The target was a response regulatory domain-containing protein from Spirochaetales.

Target sequence: MKTIRNVLILVDEADTIKEVGRQLASYMAPVHVAIVDAADFAATDLLPADAYFLGCQEPHPARFCEVERVLKGINLAGRPCGLFTLSSKSAIEYLRSISQDAELAVFSEPLFFESLKPVDRAPKVKAWVHAVLGRS

Starting minibinder sequence: NNSVEELLRQIRKYFKKNAAYFEKYPEDIEGVEQLIRVARQYVEEEGSEEAMKLYEELEKEIKELMRRFRQ

Folding the sequences together gives this model.
Amino acid sequence: MKTIRNVLILVDEADTIKEVGRQLASYMAPVHVAIVDAADFAATDLLPADAYFLGCQEPHPARFCEVERVLKGINLAGRPCGLFTLSSKSAIEYLRSISQDAELAVFSEPLFFESLKPVDRAPKVKAWVHAVLGRS
Amino acid sequence: NNSVEELLRQIRKYFKKNAAYFEKYPEDIEGVEQLIRVARQYVEEEGSEEAMKLYEELEKEIKELMRRFRQ
Repeated sequence: MKTIRNVLILVDEADTIKEVGRQLASYMAPVHVAIVDAADFAATDLLPADAYFLGCQEPHPARFCEVERVLKGINLAGRPCGLFTLSSKSAIEYLRSISQDAELAVFSEPLFFESLKPVDRAPKVKAWVHAVLGRS
Repeated sequence: NNSVEELLRQIRKYFKKNAAYFEKYPEDIEGVEQLIRVARQYVEEEGSEEAMKLYEELEKEIKELMRRFRQ
């Protein structure tokens, strides 16, 4: 599990969260990345991934209902996970709770995208992605 | 409404798509087995006769493949 070849990015329906997800993926080459809207989530999307990024703006988004239910019953222990949102601490608390249900190795620092000055977003988000994936 | 049936169909599709991979790497089927256990829980809580039938068919398919790996 040391080599990360596949990443799953789960996002809610908010266009800005999806845009952040695409930005995260742009820093992950040569990793294969699947960006999945939670409304289109299939439980089997979890299986090939070596690392996970979960993002939403509101806690308990309706579209995450199936994600929550599956994560309660599966063990993904040791796989890295990064949590992101635009500005919502409660969304991060929600995402941490469901990630911990599956024993994901949640990176200690979540990403609050809107807390970053625009000039800092590219370098700081890139550094954060690399930190979650265990790159220097 | 039919989240149980959708889960079972997703597992079956994934398993069939990756059957050759699992013949080569049988230890990696553990994730599929975990999702089958999730699906069983769904069936017991909210399932129908149709969902139970799909669950039974899926379990048979996976057991057959597992026998091939062990032999």

Every structure and effect here came from comparing computer predictions of the interface, not from measurement.

## Mutant 1: Tyr42Phe

We began on the binder's second helix with Tyr42Phe, which was predicted to strengthen binding. Both rings rested against the target's Arg69, so the contacts did not explain the gain, though the site may have preferred a less polar ring. This mutant became the reference, the design to build on and compare against.

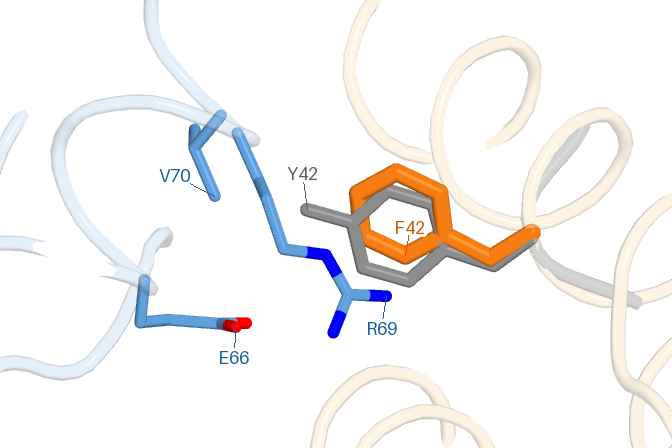
Tyr42Phe, with the old side chain in gray, the new one in orange, and target residues Glu66, Arg69 and Val70 in blue. Each close-up shows one of several predicted models, with close polar atoms joined by dashes; the text follows the consensus of the predictions, so the two can differ.

## Mutant 2: Tyr14Val/Glu27Gly/Asp28Glu

Tyr14Val/Glu27Gly/Asp28Glu was predicted to weaken binding greatly. On the first helix, Tyr14 had covered the target's Thr44 and Leu47, whereas the smaller valine reached only Leu47. The binder also sat differently, with its new Glu28 forming a salt bridge to target Arg69, while position 27 made no lasting contact either way. Losing the ring was a plausible cause, but it was not isolated.

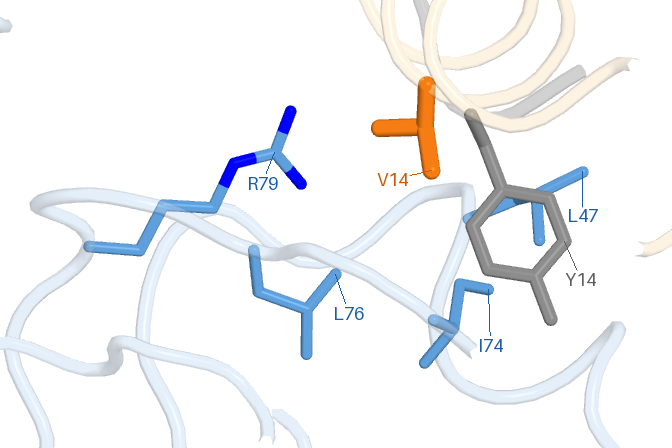
Tyr14Val, with the old binder laid onto the new pose, near target Leu47, Ile74, Leu76 and Arg79.

## Mutant 3: Asp28Glu

On its own, Asp28Glu was predicted to be tolerated, leaving binding about the same. This second-helix change lengthened the side chain and kept its charge, and neither version engaged the target consistently. The reference stayed as it was.

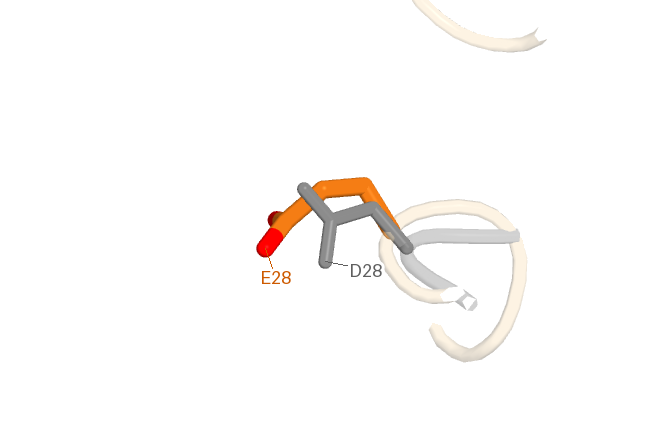
Asp28Glu, with no target residue close enough to be drawn.

## Mutant 4: Gln10Arg

In the first helix, Gln10Arg was predicted to be very damaging. Arginine lay against the target's Ala42 just as glutamine had, so the contacts left the loss unexplained. Perhaps a longer, charged side chain suited this spot poorly.

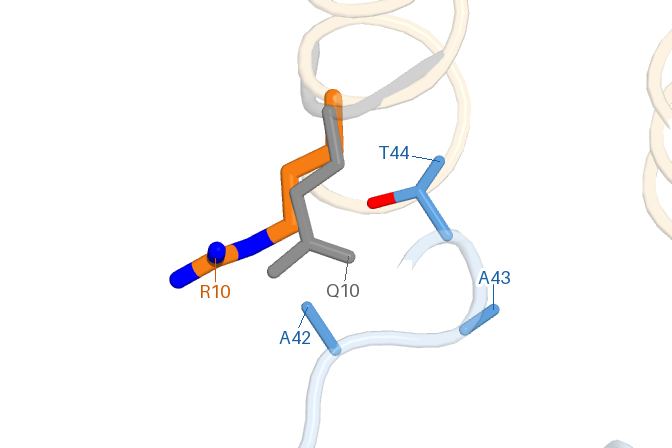
Gln10Arg beside target Ala42, Ala43 and Thr44.

## Mutant 5: Asn18Ile/Asp28Glu/Ile62Val

With one change in each helix, Asn18Ile/Asp28Glu/Ile62Val was predicted to weaken binding severely. None of the original residues had a stable contact with the target, yet the mutant could not be placed reliably. Since Asp28Glu had been tolerated alone, suspicion fell on the other two changes or on the combination.

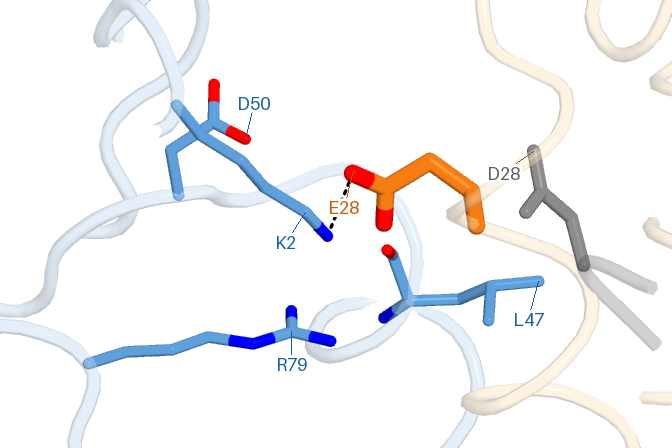
Asp28Glu with target Lys2, Leu47, Asp50 and Arg79.

## Mutant 6: Phe42His

Back at position 42, Phe42His was predicted to weaken binding. Histidine kept phenylalanine's contact with target Arg69 and even added a hydrogen bond to it. That bond apparently did not make up for a smaller, more polar ring, and phenylalanine stayed.

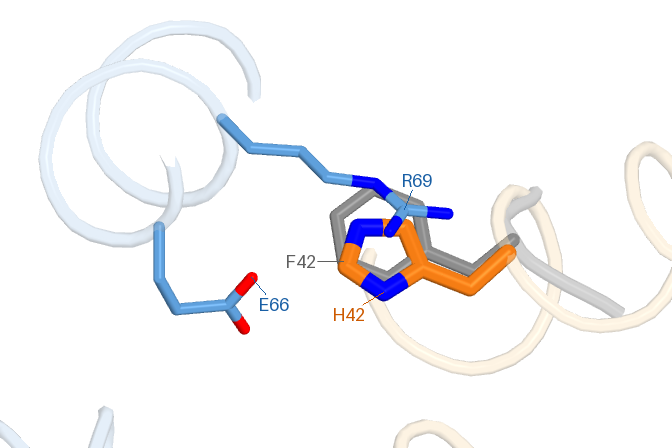
Phe42His next to target Glu66 and Arg69.

## Mutant 7: Val4Trp/Tyr14Leu/Phe42Asp

The prediction for Val4Trp/Tyr14Leu/Phe42Asp was much weaker binding. In the reference, Val4 had only grazed target Arg69, Phe42 had leaned on it, and Tyr14 had covered target Thr44 and Leu47. The mutant had no dependable placement. Removing two aromatic contacts could have explained that, as could the added bulk at position 4.

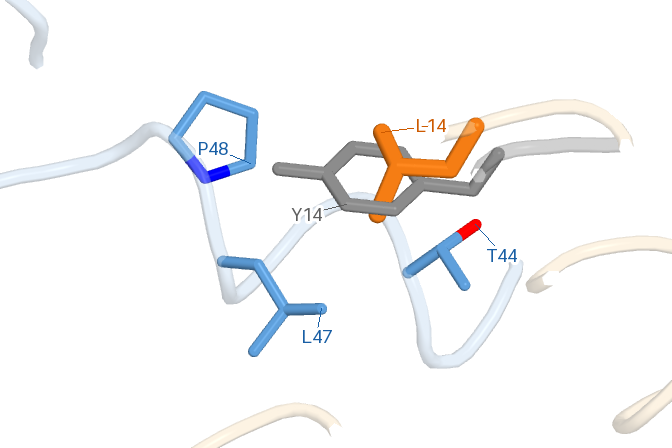
Tyr14Leu with target Thr44, Leu47 and Pro48.

## Mutant 8: Asp28Glu/Val38Ile/Phe42Trp

Asp28Glu/Val38Ile/Phe42Trp, all on the second helix, was predicted to be advantageous. Val38 had touched target Gly73, and isoleucine, one carbon larger, reached Ile74 as well. Where Phe42 had met only target Arg69, the broader tryptophan spread over Glu66, Arg69 and Val70. The binder's Glu45 also regained a salt bridge to Arg69 seen in the starting design, while Glu28 made no lasting contact.

Fuller packing was the likely benefit, although no single change could take the credit. All three were carried forward in the new reference.

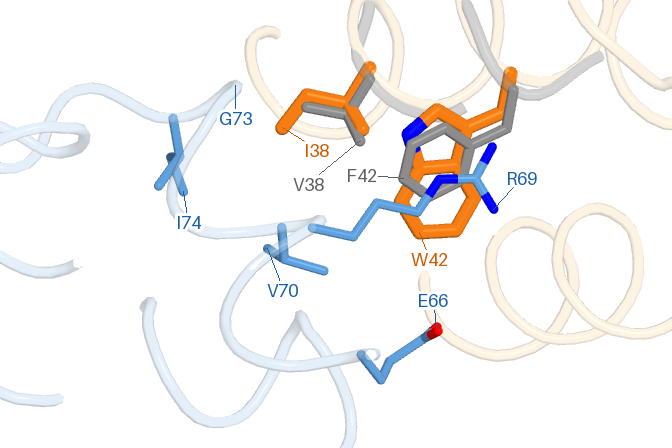
Phe42Trp and Val38Ile against target Glu66, Arg69, Val70, Gly73 and Ile74.

## Mutant 9: Tyr14Val/Gly47Lys/Phe69Leu

Tyr14Val/Gly47Lys/Phe69Leu was predicted to be highly damaging. The binder's Tyr14 had by now spanned target Thr44, Leu47 and Pro48, and valine kept only Thr44. Binder positions 47, in a loop, and 69, in the third helix, had no regular target partner before or after. The lost nonpolar coverage was the simplest explanation, though effects on the binder's fold remained possible.

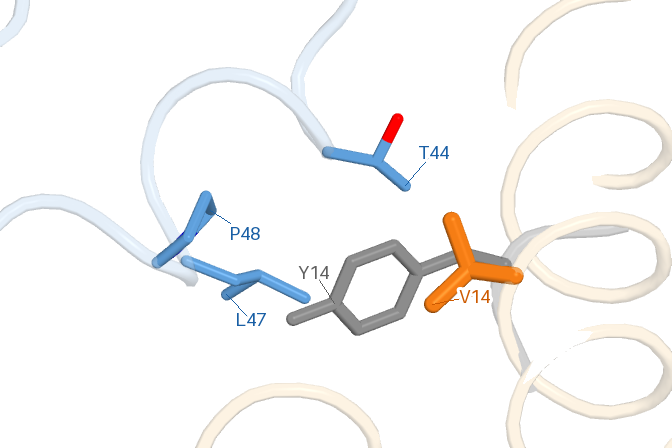
Tyr14Val beside target Thr44, Leu47 and Pro48.

## Mutant 10: Gln34Met/Leu35Phe/Glu46Gln

Predicted binding weakened sharply with Gln34Met/Leu35Phe/Glu46Gln. On the second helix, Gln34 had lain against target Ile74 and Asn75, hydrogen bonding to the latter's backbone, and Leu35 had nestled among target Ala43, Thr44, Leu47 and Ile74. The loop residue Glu46 had paired with target Arg69. No reliable arrangement emerged, and the effects of a lost amide, a bulkier side chain and a lost charge could not be separated.

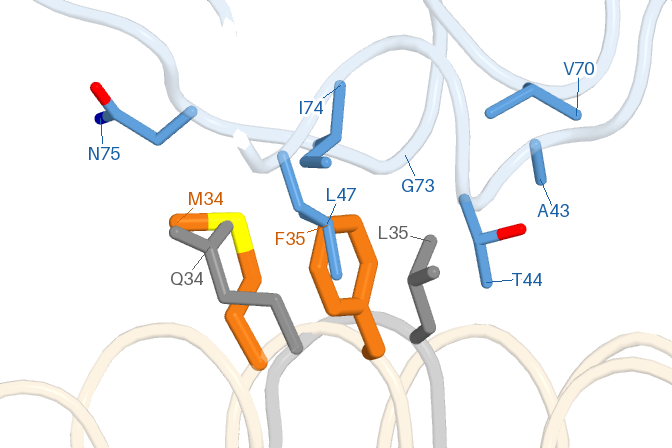
Leu35Phe and Gln34Met, laid onto the reference pose, with target Ala43, Thr44, Leu47, Ile74 and Asn75.

## Mutant 11: Leu35Arg

The single change Leu35Arg was predicted to weaken binding drastically. Leucine had fitted the largely nonpolar patch formed by target Ala43, Thr44, Leu47 and Ile74, and with arginine the binder's position became uncertain. Burying a long, charged side chain there was probably too costly.

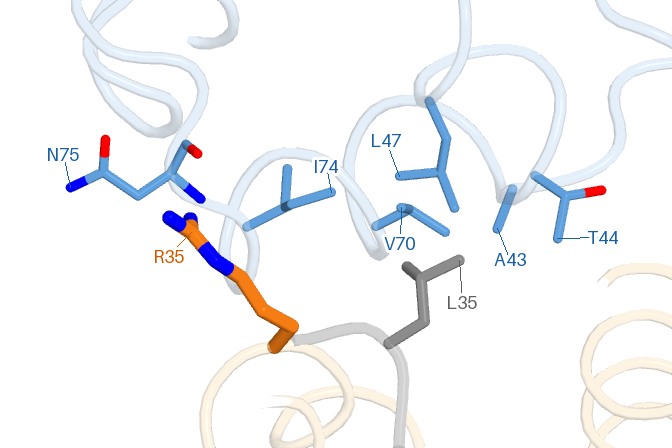
Leu35Arg, laid onto the reference pose, among target Ala43, Thr44, Leu47 and Ile74.

## Mutant 12: Asn18Ile

Taken alone, Asn18Ile was predicted to be strongly damaging. Neither residue at this first-helix position held a contact with the target, but the binder's Tyr14, one turn away, lost touch with target Pro48. This suggested an indirect effect, perhaps on how the helix presented its tyrosine.

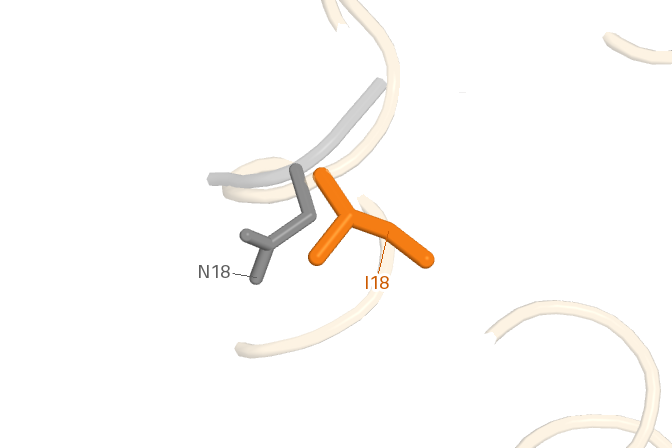
Asn18Ile, with no target residue near enough to be shown.

## Mutant 13: Gln34Thr

For Gln34Thr, binding was predicted to be far weaker. Threonine still touched target Ile74 but gave up both the packing against Asn75 and the hydrogen bond to its backbone. Although polar, it was probably too short to reach that far along the target's loop.

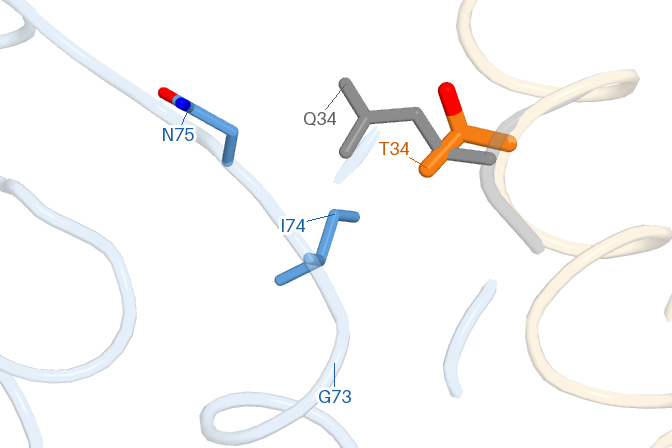
Gln34Thr facing target Gly73, Ile74 and Asn75.

## Mutant 14: Ser3Arg/Val32His/Glu46Asn

Together, Ser3Arg/Val32His/Glu46Asn were predicted to weaken binding greatly. Ser3 had hydrogen bonded to target Glu66, Val32 had brushed target Leu47, and Glu46 had formed a salt bridge with target Arg69. The mutant found no convincing position. Replacing the two polar partners or crowding position 32 could each have contributed.

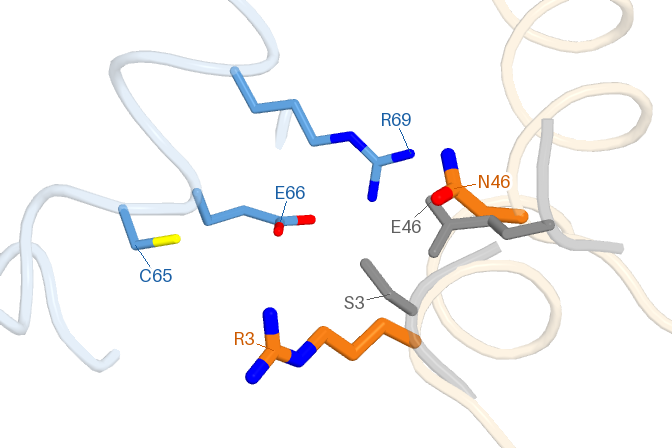
Ser3Arg and Glu46Asn, laid onto the reference pose, near target Cys65, Glu66 and Arg69.

## Mutant 15: Trp42Arg

Trp42Arg was predicted to be severely damaging. Arginine traded tryptophan's packing across target Glu66, Arg69 and Val70 for a salt bridge to Glu66. Elsewhere in the binder, Asn2 gained a contact with Glu66, but Gln10 lost its hydrogen bond to the backbone of target Ala43, and Glu45 its salt bridge to Arg69. A new charge pair seemed a poor substitute for a broad ring.

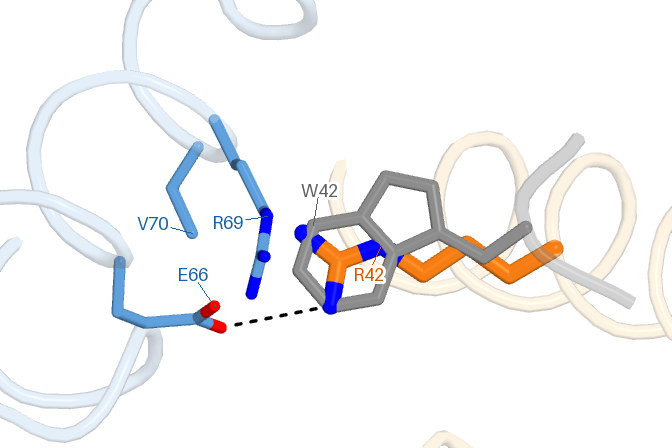
Trp42Arg with target Glu66, Arg69 and Val70.

## Mutant 16: Val32Asp

A steep loss of binding was predicted for Val32Asp on the second helix. Valine had only skimmed target Leu47, yet the mutant could not be positioned with any certainty. So light a contact hardly explained the result, but aspartate may have put a charge in a sheltered spot or destabilized the helix.

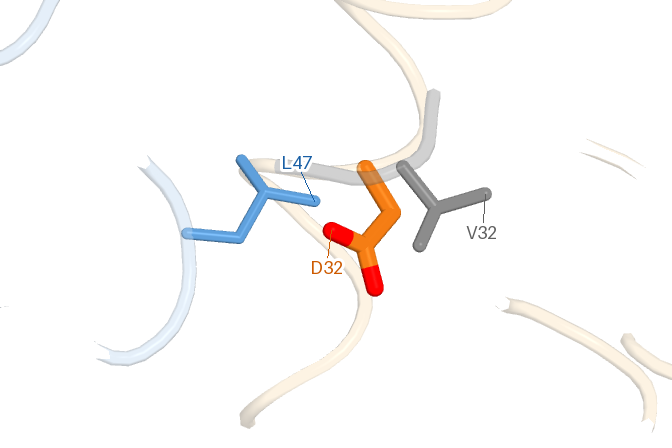
Val32Asp, laid onto the reference pose, near target Leu47.

## Mutant 17: Leu7Lys/Gln34Lys/Glu46Leu

Leu7Lys/Gln34Lys/Glu46Leu was predicted to be very damaging. Leu7 had lightly touched target Ala43, Gln34 had held the backbone of target Asn75, and Glu46 had paired with target Arg69. The mutant gave no trustworthy complex. Adding two positive charges and removing a negative one may have suited a site containing Arg69 poorly, but no change could be singled out.

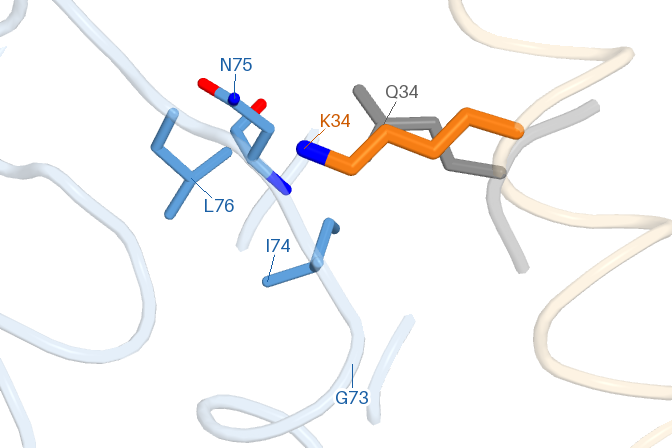
Gln34Lys, laid onto the reference pose, with target Gly73, Ile74, Asn75 and Leu76.

## Mutant 18: Trp42Tyr

Restoring the original residue with Trp42Tyr was predicted to weaken binding a great deal. Tyrosine lay against target Arg69 and hydrogen bonded to its side chain and backbone, but no longer covered Glu66 or Val70. The binder's Gln10 also lost its bond to the backbone of target Ala43. Once again, broad packing appeared to matter more here than added polar bonds.

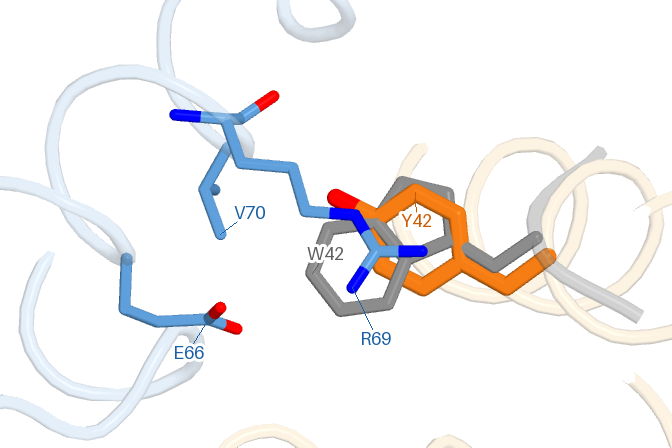
Trp42Tyr beside target Glu66, Arg69 and Val70.

## What the predictions favored

The best design was mutant 8, which differed from the start by Asp28Glu/Val38Ile/Tyr42Trp. It was predicted to bind far better than the starting design, with a confidently modelled interface.

Final sequence: NNSVEELLRQIRKYFKKNAAYFEKYPEEIEGVEQLIRIARQWVEEEGSEEAMKLYEELEKEIKELMRRFRQ

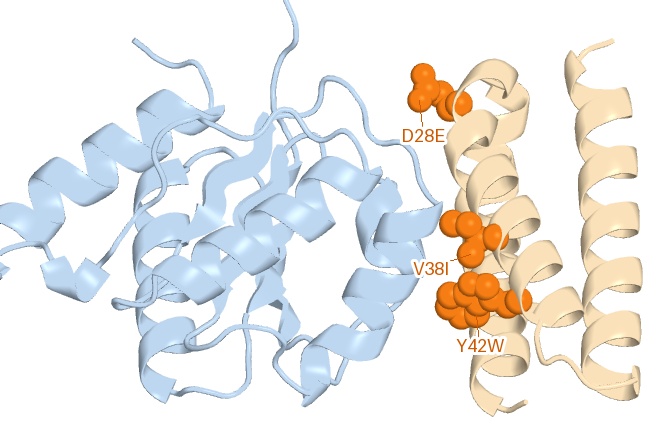
The final complex, with the target in pale blue, the binder in pale orange and the side chains that differ from the start as orange spheres.

The predictions favored broad, mostly nonpolar packing from the binder's second helix. That meant tryptophan at 42 across target Glu66, Arg69 and Val70, and leucine at 35 against target Ala43, Thr44, Leu47 and Ile74. Isoleucine at 38 covered target Gly73 and Ile74, and the first helix's Tyr14 covered target Thr44, Leu47 and Pro48, although neither position was changed alone.

Around that core, the favored design kept glutamines at 10 and 34, which reached the backbone of target Ala43 and Asn75, respectively. It also offered Ser3 to target Glu66 and the acidic Glu45 and Glu46 to target Arg69, contacts whose individual worth was not tested.

The predictions argued against a smaller or charged residue at 42, even one that added polar bonds, and against arginine at 10 or 35 and a short side chain like threonine at 34. Nor did a lack of contact make a position free to change: glutamate was tolerated at 28, but isoleucine at 18 and aspartate at 32 were both predicted to be very damaging.